# A nanobody against a phage tail assembly protein

## The starting design and how it sits

The target is a phage tail assembly protein from Acetobacteraceae, or possibly one domain of it, and the binder is a nanobody (VHH) of 125 residues.

Target sequence: MNTNREIPDYIKVAEDGSTVTVTLSRPVELDGVKRDTITLREPTAGEQKRFQVAPNAPAKVVADNEGKLFAALADGLTPENLDALPLRDYGRVQVGYSFFLD

Starting design: QVQLQESGGGLVQAGGSLRLSCTTSGFTFGILIMSWFRQAPGEEREFVGAISLIDGSTDYADSVKGRFTISRDNAKNTFYLQMNSLKTEDTAVYYCAASRYYKVEGLKVSQVNYWGQGTQVTVSS

The predicted pose of the binder on its target:
Amino acid sequence: MNTNREIPDYIKVAEDGSTVTVTLSRPVELDGVKRDTITLREPTAGEQKRFQVAPNAPAKVVADNEGKLFAALADGLTPENLDALPLRDYGRVQVGYSFFLD
Amino acid sequence: QVQLQESGGGLVQAGGSLRLSCTTSGFTFGILIMSWFRQAPGEEREFVGAISLIDGSTDYADSVKGRFTISRDNAKNTFYLQMNSLKTEDTAVYYCAASRYYKVEGLKVSQVNYWGQGTQVTVSS
Repeated sequence: MNTNREIPDYIKVAEDGSTVTVTLSRPVELDGVKRDTITLREPTAGEQKRFQVAPNAPAKVVADNEGKLFAALADGLTPENLDALPLRDYGRVQVGYSFFLD
Repeated sequence: QVQLQESGGGLVQAGGSLRLSCTTSGFTFGILIMSWFRQAPGEEREFVGAISLIDGSTDYADSVKGRFTISRDNAKNTFYLQMNSLKTEDTAVYYCAASRYYKVEGLKVSQVNYWGQGTQVTVSS
């Protein structure tokens, strides 16, 4: 096996690497929509530049920008929807996003 | 893309304490573990300790357990290595490291994605 990382059972990476699907620990209702998964698309270089964090940025600003980025990648979700996730499930989204890097 | 900046290194007598700091900047999303490694002259880079950005869990090398503590300042998004009861064998260049790998236990050099430039810690007897 020639991979440097395990893939958790709640993460599915598309064969072409273009999306990551995150299975939530239990279904959640976000703005009247019941979801049991969240799918992120790969970010663009422009999105990378838009969401960059300045040196010494407050931790809250960093966290808020992360939520905005994830919402931009997860069609149909808002940053407020992501803030409403159980903490465990937000952590799953963070793990899923990491599979787009390298 | 991601910059890590260590500070706080220096000369300290055995038995003393020192606190290292690491700040991050750039496109930092997707980093799940912050860690510290160290390298003495002629040695390979070795794991010191790590903290998960997901749940705050930690792991430490046996040689530093009970003496070193990793913590995070949420207000400044800064990570610290508090080093107490320092020994001469703690002399090394200390590197802040960032990883996309999600498991904190057993973190290896190969699982680090970004390295800082290092800060020298010298413990004199």

All structures and binding outcomes here come from predicted complexes, not from measurement. Residues are numbered sequentially along each chain, with no antibody numbering scheme.

The binder's CDR1 lies against a mostly helical surface. Its Phe27 rests on target Gln48, Gln52, Leu69 and Tyr97, its Phe29 on target Phe51, Val62, Asn65, Glu66, Leu69 and Tyr97, and its Leu32 on target Gln94, Val95 and Ser98. CDR3, from Arg100 to Lys103, mainly meets the loops at the two ends of the target chain. In the framework, Ser25 lies against target Pro55, and Asn74 shares a backbone hydrogen bond with target Ala59. This is the first working design, and each mutant is compared with the working design it is made from.

## The binder loops facing the target helices

The first mutant combines Gly30Lys in CDR1 with Arg100Tyr in CDR3 and is predicted to impair binding greatly. Gly30 only grazes target Tyr97, Ser98 and Leu101. Arg100 is more engaged, with a salt bridge to target Asp102 and hydrogen bonds to target Arg5 and Leu101, although it sits near the like charge of Arg5. The mutant cannot be placed reliably. Crowding at position 30 or the loss of the salt bridge could each be responsible.

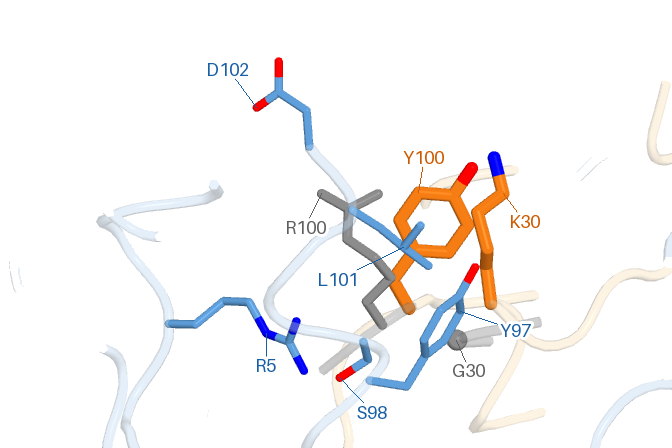
Gly30Lys and Arg100Tyr, with old side chains in gray, new ones in orange, and target Arg5, Tyr97, Ser98, Leu101 and Asp102 in blue. The close-ups each come from a single predicted structure, whose polar contacts are dashed; the text follows the consensus of the predictions, so the two can differ.

Gly30Asp, made alone, gives a large predicted loss. The glycine's light contact with target Tyr97, Ser98 and Leu101 gives way to a complex with no dependable arrangement. There may be little room for a side chain here, or the loop may need a backbone shape that only glycine adopts easily.

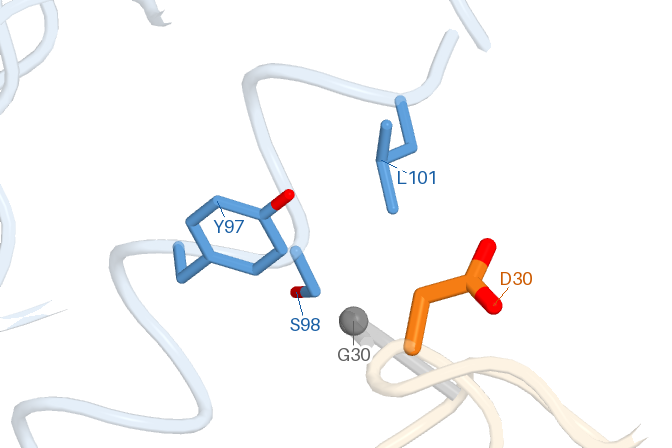
Gly30Asp beside target Tyr97, Ser98 and Leu101.

With Phe29Arg and Arg100Leu, the nanobody is far less likely to bind, by the model. The first substitution puts a charge where a ring lay among target Phe51, Val62, Leu69 and Tyr97, and the second removes the charge that paired with target Asp102. Both are plausible costs, but the mutant's placement is uncertain and their shares cannot be separated.

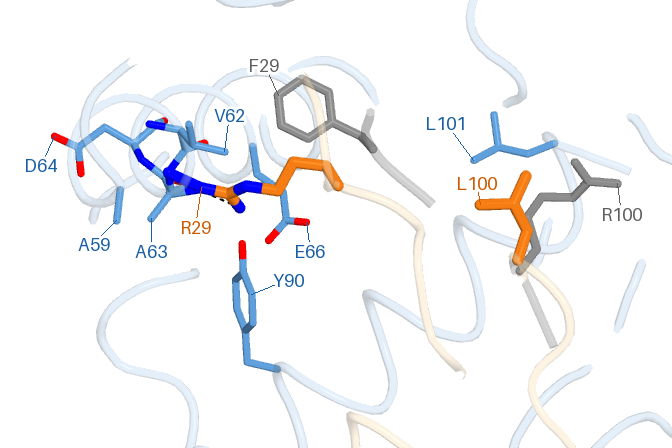
Phe29Arg and Arg100Leu, with target residues including Val62, Glu66 and Leu101.

Leu32Asp in CDR1 together with Gln111Leu in CDR3 is computed to be highly unfavorable. Leu32 covers target Gln94, Val95 and Ser98, whereas Gln111 only brushes target Asn4. No trustworthy new contacts emerge. The aspartate is the likelier cause, since a carboxylate is costly to bury against a valine, though it is not tested alone.

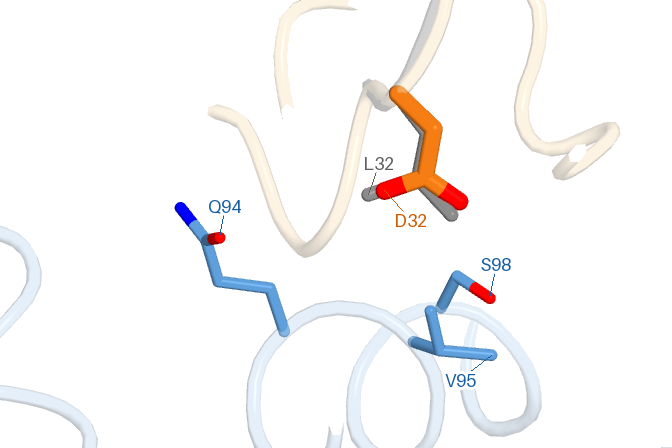
Leu32Asp, laid onto the earlier design's pose, with target Gln94, Val95 and Ser98.

Gly30Phe is predicted to impair binding severely. An aromatic ring could in principle extend the glycine's slight contact with target Tyr97 and Leu101, but the model finds no convincing fit. Since a small acid and a large hydrophobe fare alike, space or backbone geometry seems to matter more here than polarity.

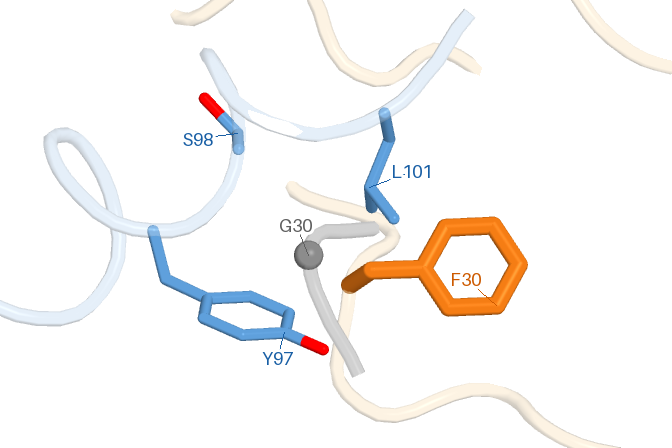
Gly30Phe next to target Tyr97, Ser98 and Leu101.

In CDR2, Ile54Phe brings a predicted loss. The isoleucine skims target Gly91, Gln94 and Val95, and with phenylalanine the binder's position becomes uncertain. A light contact need not mean spare room, and the longer, rigid side chain may not fit beside this helix.

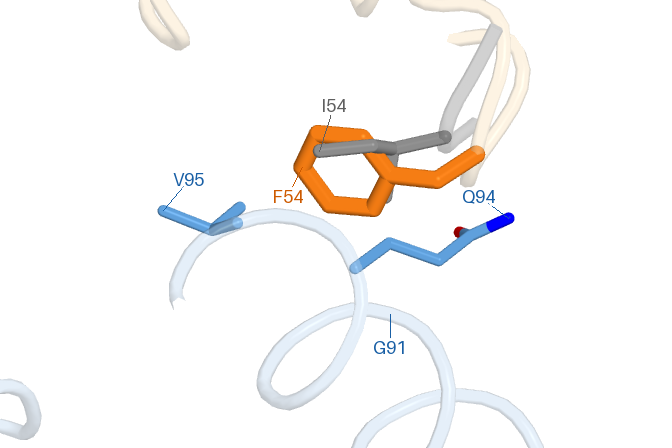
Ile54Phe with target Gly91, Gln94 and Val95.

Pairing Phe29His with Gly30Tyr makes binding much less likely in the model. Histidine keeps a ring for the patch around target Phe51 and Leu69, but a smaller, more polar one, while tyrosine adds bulk near target Ser98. The new contacts cannot be read with confidence. Given the single substitutions at Gly30, the tyrosine could be enough to explain the result.

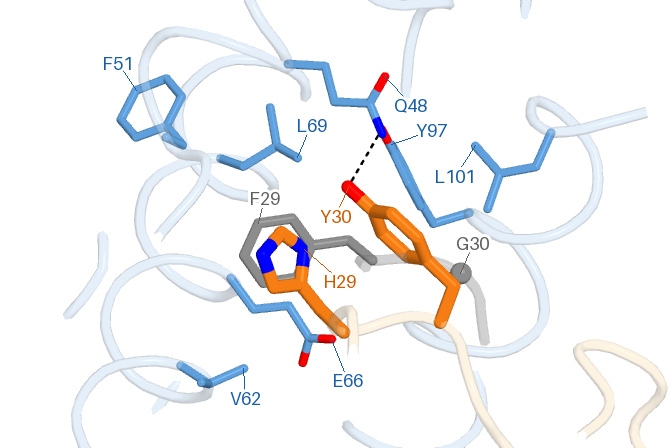
Phe29His and Gly30Tyr, with target residues including Phe51, Leu69, Tyr97 and Leu101.

Gly30Pro with Leu32Asn produces a steep predicted loss, and no well-defined complex. Proline restricts the backbone where glycine left it free, and asparagine offers an amide to target Val95 where leucine offered hydrocarbon. Either could unseat CDR1. The starting sequence remains the working design.

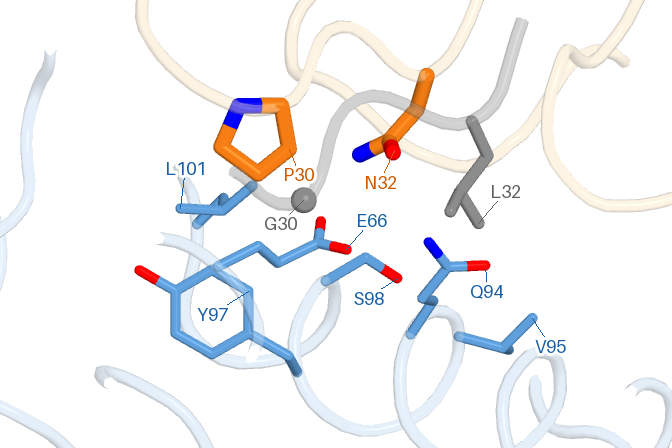
Gly30Pro and Leu32Asn, with target residues including Gln94, Val95, Tyr97 and Ser98.

Ile33Thr, in CDR1, is predicted to improve binding. Neither the old nor the new residue holds a steady contact with the target, but binder Gly26 gains a backbone-to-backbone hydrogen bond with target Pro55. The effect appears indirect: threonine keeps the branched shape in a smaller, more polar form and may let the loop settle differently. Ile33Thr joins the working design.

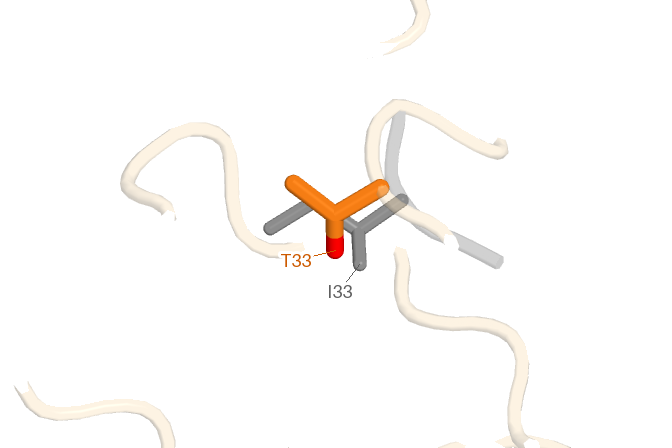
Ile33Thr, with no target residue near enough to be drawn.

Leu32Phe is computed to be strongly unfavorable. The leucine's packing against target Gln94, Val95 and Ser98 is not replaced by any reliable arrangement. Phenylalanine is also hydrophobic, so this site probably depends on leucine's size and shape as well as its nonpolar character.

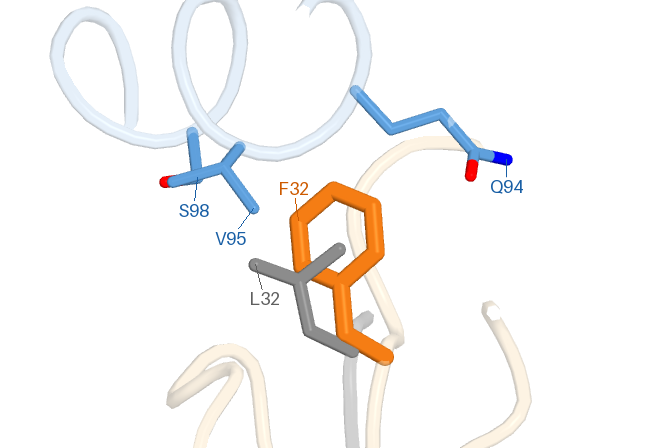
Leu32Phe beside target Gln94, Val95 and Ser98.

## The rim of the interface

Ser110Trp, in CDR3, lowers the modelled likelihood of binding. The serine has no consistent target contact, while the tryptophan lies against target Asn4. The added contact does not explain the loss, but it shows that touching more of the target is not always a predicted benefit.

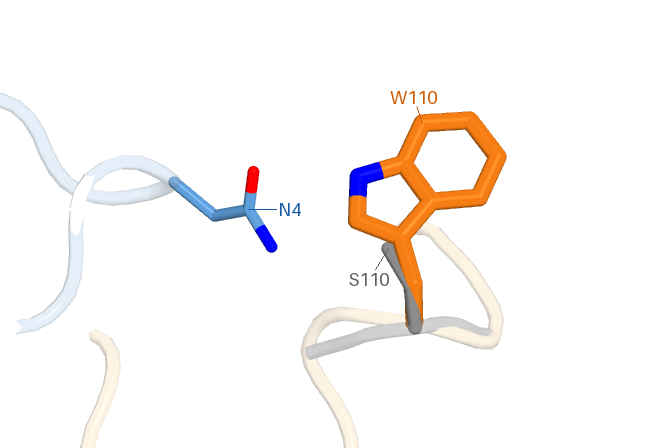
Ser110Trp with target Asn4.

Thr28Ser, in CDR1, leaves predicted binding essentially unchanged. The threonine has no steady partner in this working design, and the serine just reaches target Leu101. Dropping a methyl group while keeping the hydroxyl seems to matter little, and Thr28 is retained.

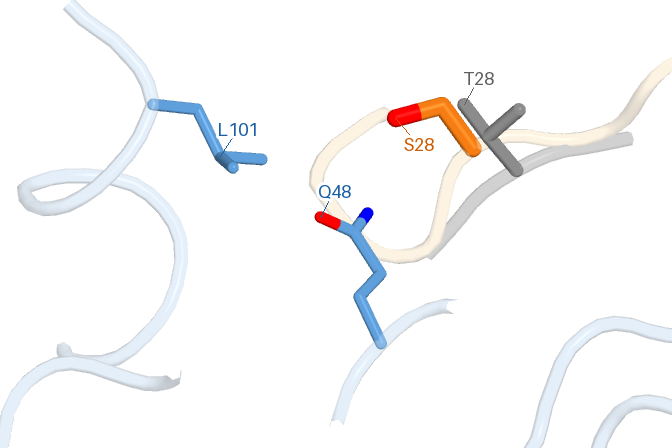
Thr28Ser with target Gln48 and Leu101.

## The target's terminal loops and the neighboring helices

Tyr102Pro, in CDR3, is predicted to impair binding. The tyrosine lies across target Pro8 and Val95, whereas the proline only grazes target Arg5. The hydrogen bond between binder Gly26 and target Pro55 also disappears. Losing a ring that spans the target's N-terminal loop and a helix is the likely cost, perhaps compounded by a stiffer backbone.

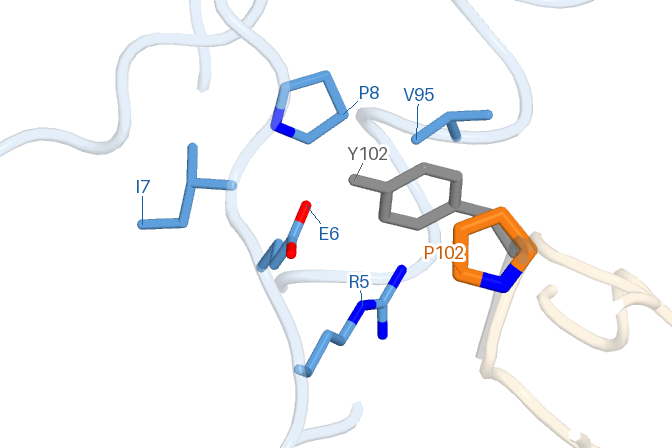
Tyr102Pro with target Arg5, Glu6, Ile7, Pro8 and Val95.

The CDR1 pair Phe29Val and Leu32Arg gives a large predicted loss, with no credible placement on the target. Valine is probably too short to fill the ring's site between target Phe51 and Leu69, and arginine brings length and charge to the leucine's site on target Val95. Neither can be blamed alone.

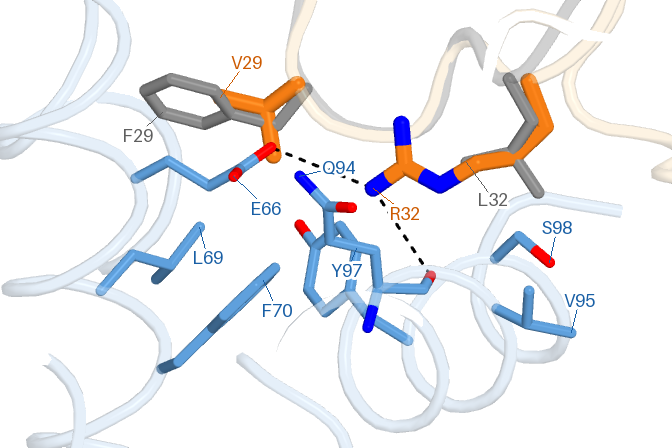
Phe29Val and Leu32Arg, with target residues including Leu69, Val95, Tyr97 and Ser98.

The CDR3 pair Arg100His and Tyr102Trp gives a predicted gain. In this working design Arg100 no longer shows its salt bridge to target Asp102, so its charge may be dispensable. Histidine keeps the backbone hydrogen bond to target Arg5 and the packing against Leu101, and adds a backbone hydrogen bond to target Ser98. Tryptophan retains the tyrosine's contacts with target Pro8 and Val95 and extends to Glu6 and Ile7.

Elsewhere, binder Phe27 picks up target Val62, and binder Lys103 settles against target Glu6. The broader ring may cover the N-terminal loop better, and a mostly neutral histidine may be an easier neighbor for target Arg5. Their contributions are not separated, and both substitutions are carried forward.

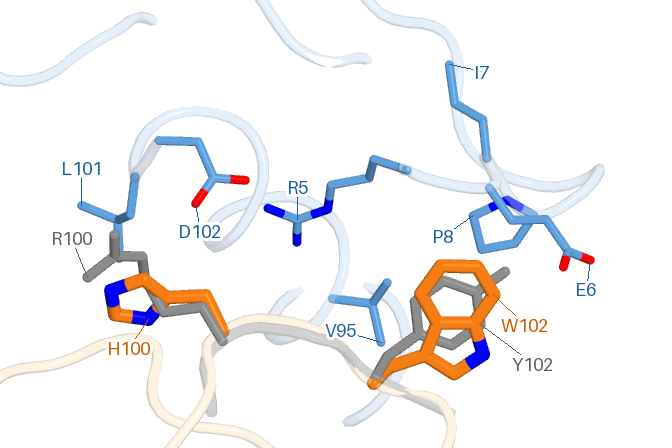
Arg100His and Tyr102Trp, with target residues including Arg5, Glu6, Ile7, Pro8, Val95 and Leu101.

## Around target Pro55, Gln48 and Glu6

Gly26Glu, in CDR1, is computed to be favorable. Glutamate, like glycine, only brushes target Pro55, and it shows no salt bridge. The changes lie around it: binder Thr24 now rests on target Pro55, Phe27 reaches target Val53, and Asn74 regains its backbone hydrogen bond with target Ala59. Meanwhile, binder Phe29 loses target Val62 and binder Tyr101 leaves target Arg5. This suggests that the binder reseats toward the Pro55 loop. Gly26Glu enters the working design.

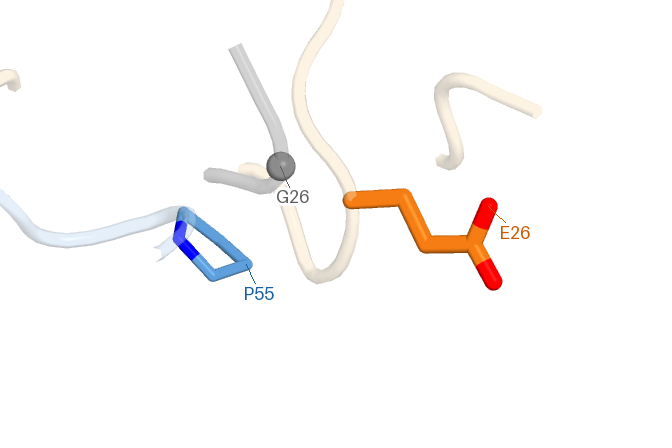
Gly26Glu beside target Pro55.

Phe27Glu makes the nanobody less likely to bind, by the model. The glutamate touches the same target residues as the ring, Val53 and Val62, but a charged group is presumably a poorer partner for valines. Binder Phe29 recovers target Val62, while framework Thr24 and Asn74 lose their packing against target Pro55 and Ala59, respectively. Phe27 stays.

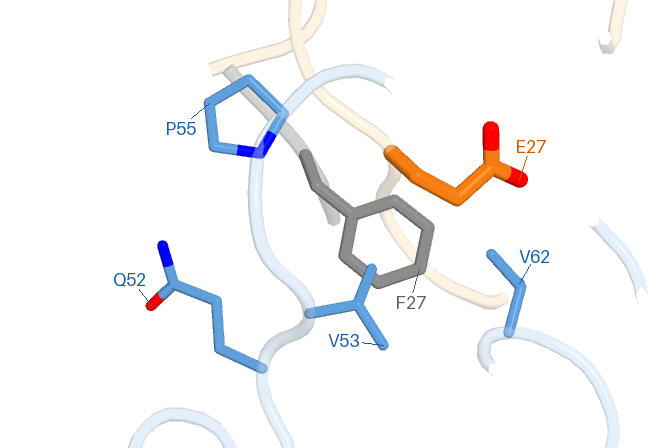
Phe27Glu with target Gln52, Val53, Pro55 and Val62.

Thr28Val in CDR1 with Tyr101Leu in CDR3 is predicted to impair binding greatly. In the working design, Thr28 now forms a hydrogen bond with target Gln48, and Tyr101 forms one with target Glu6. Neither replacement has a hydroxyl: the valine merely skims target Gln48, and the leucine target Arg5. The missing bonds probably account for the loss, though which matters more is unresolved.

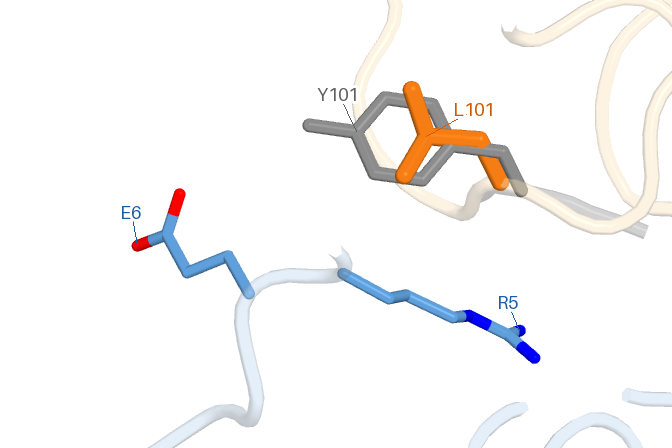
Tyr101Leu with target Arg5 and Glu6.

## The whole interface

The best design carries Gly26Glu, Ile33Thr, Arg100His and Tyr102Trp. By the model it is far more likely to bind than the starting design, although its interface is predicted with only moderate confidence.

Final design: QVQLQESGGGLVQAGGSLRLSCTTSEFTFGILTMSWFRQAPGEEREFVGAISLIDGSTDYADSVKGRFTISRDNAKNTFYLQMNSLKTEDTAVYYCAASHYWKVEGLKVSQVNYWGQGTQVTVSS

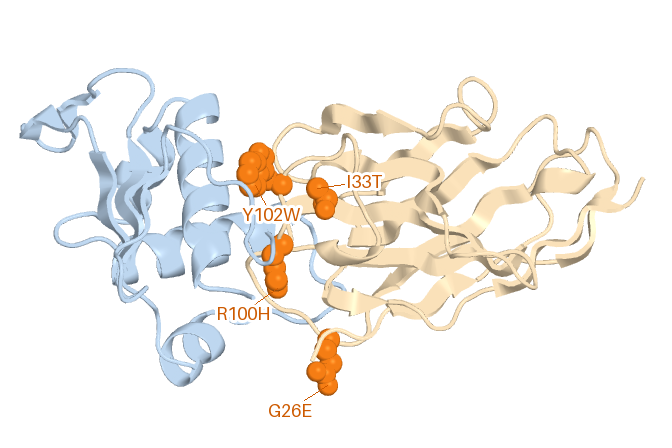
The final complex, with the target in pale blue, the binder in pale orange and the side chains that differ from the start as orange spheres.

Against the target's helices, the predictions favor a closely fitted, hydrophobic CDR1. Binder Phe27 lies on target Val53 and Val62, Phe29 in the patch around target Phe51, Leu69 and Tyr97, and Leu32 on target Gln94, Val95 and Ser98, with glycine kept at position 30. The case for Phe29 rests on its contacts and on double mutants only. Binder Glu26 and Thr33 appear to help indirectly, while framework Thr24 and Asn74 hold target Pro55 and Ala59.

At the target's terminal loops, the predictions favor aromatic and polar side chains in CDR3. Binder His100 against target Arg5 and Leu101 is favored jointly with Trp102 across target Glu6, Pro8, Val95 and Phe99. Target Glu6 also takes a hydrogen bond from binder Tyr101 and a salt bridge from binder Lys103.

The predictions argue against adding a side chain at binder position 30, placing charge on the hydrophobic contacts at 27, 29 or 32, and putting bulky rings at 32, 54 or 110. They also disfavor proline at 102 and the joint removal of the hydroxyl-bearing side chains at 28 and 101.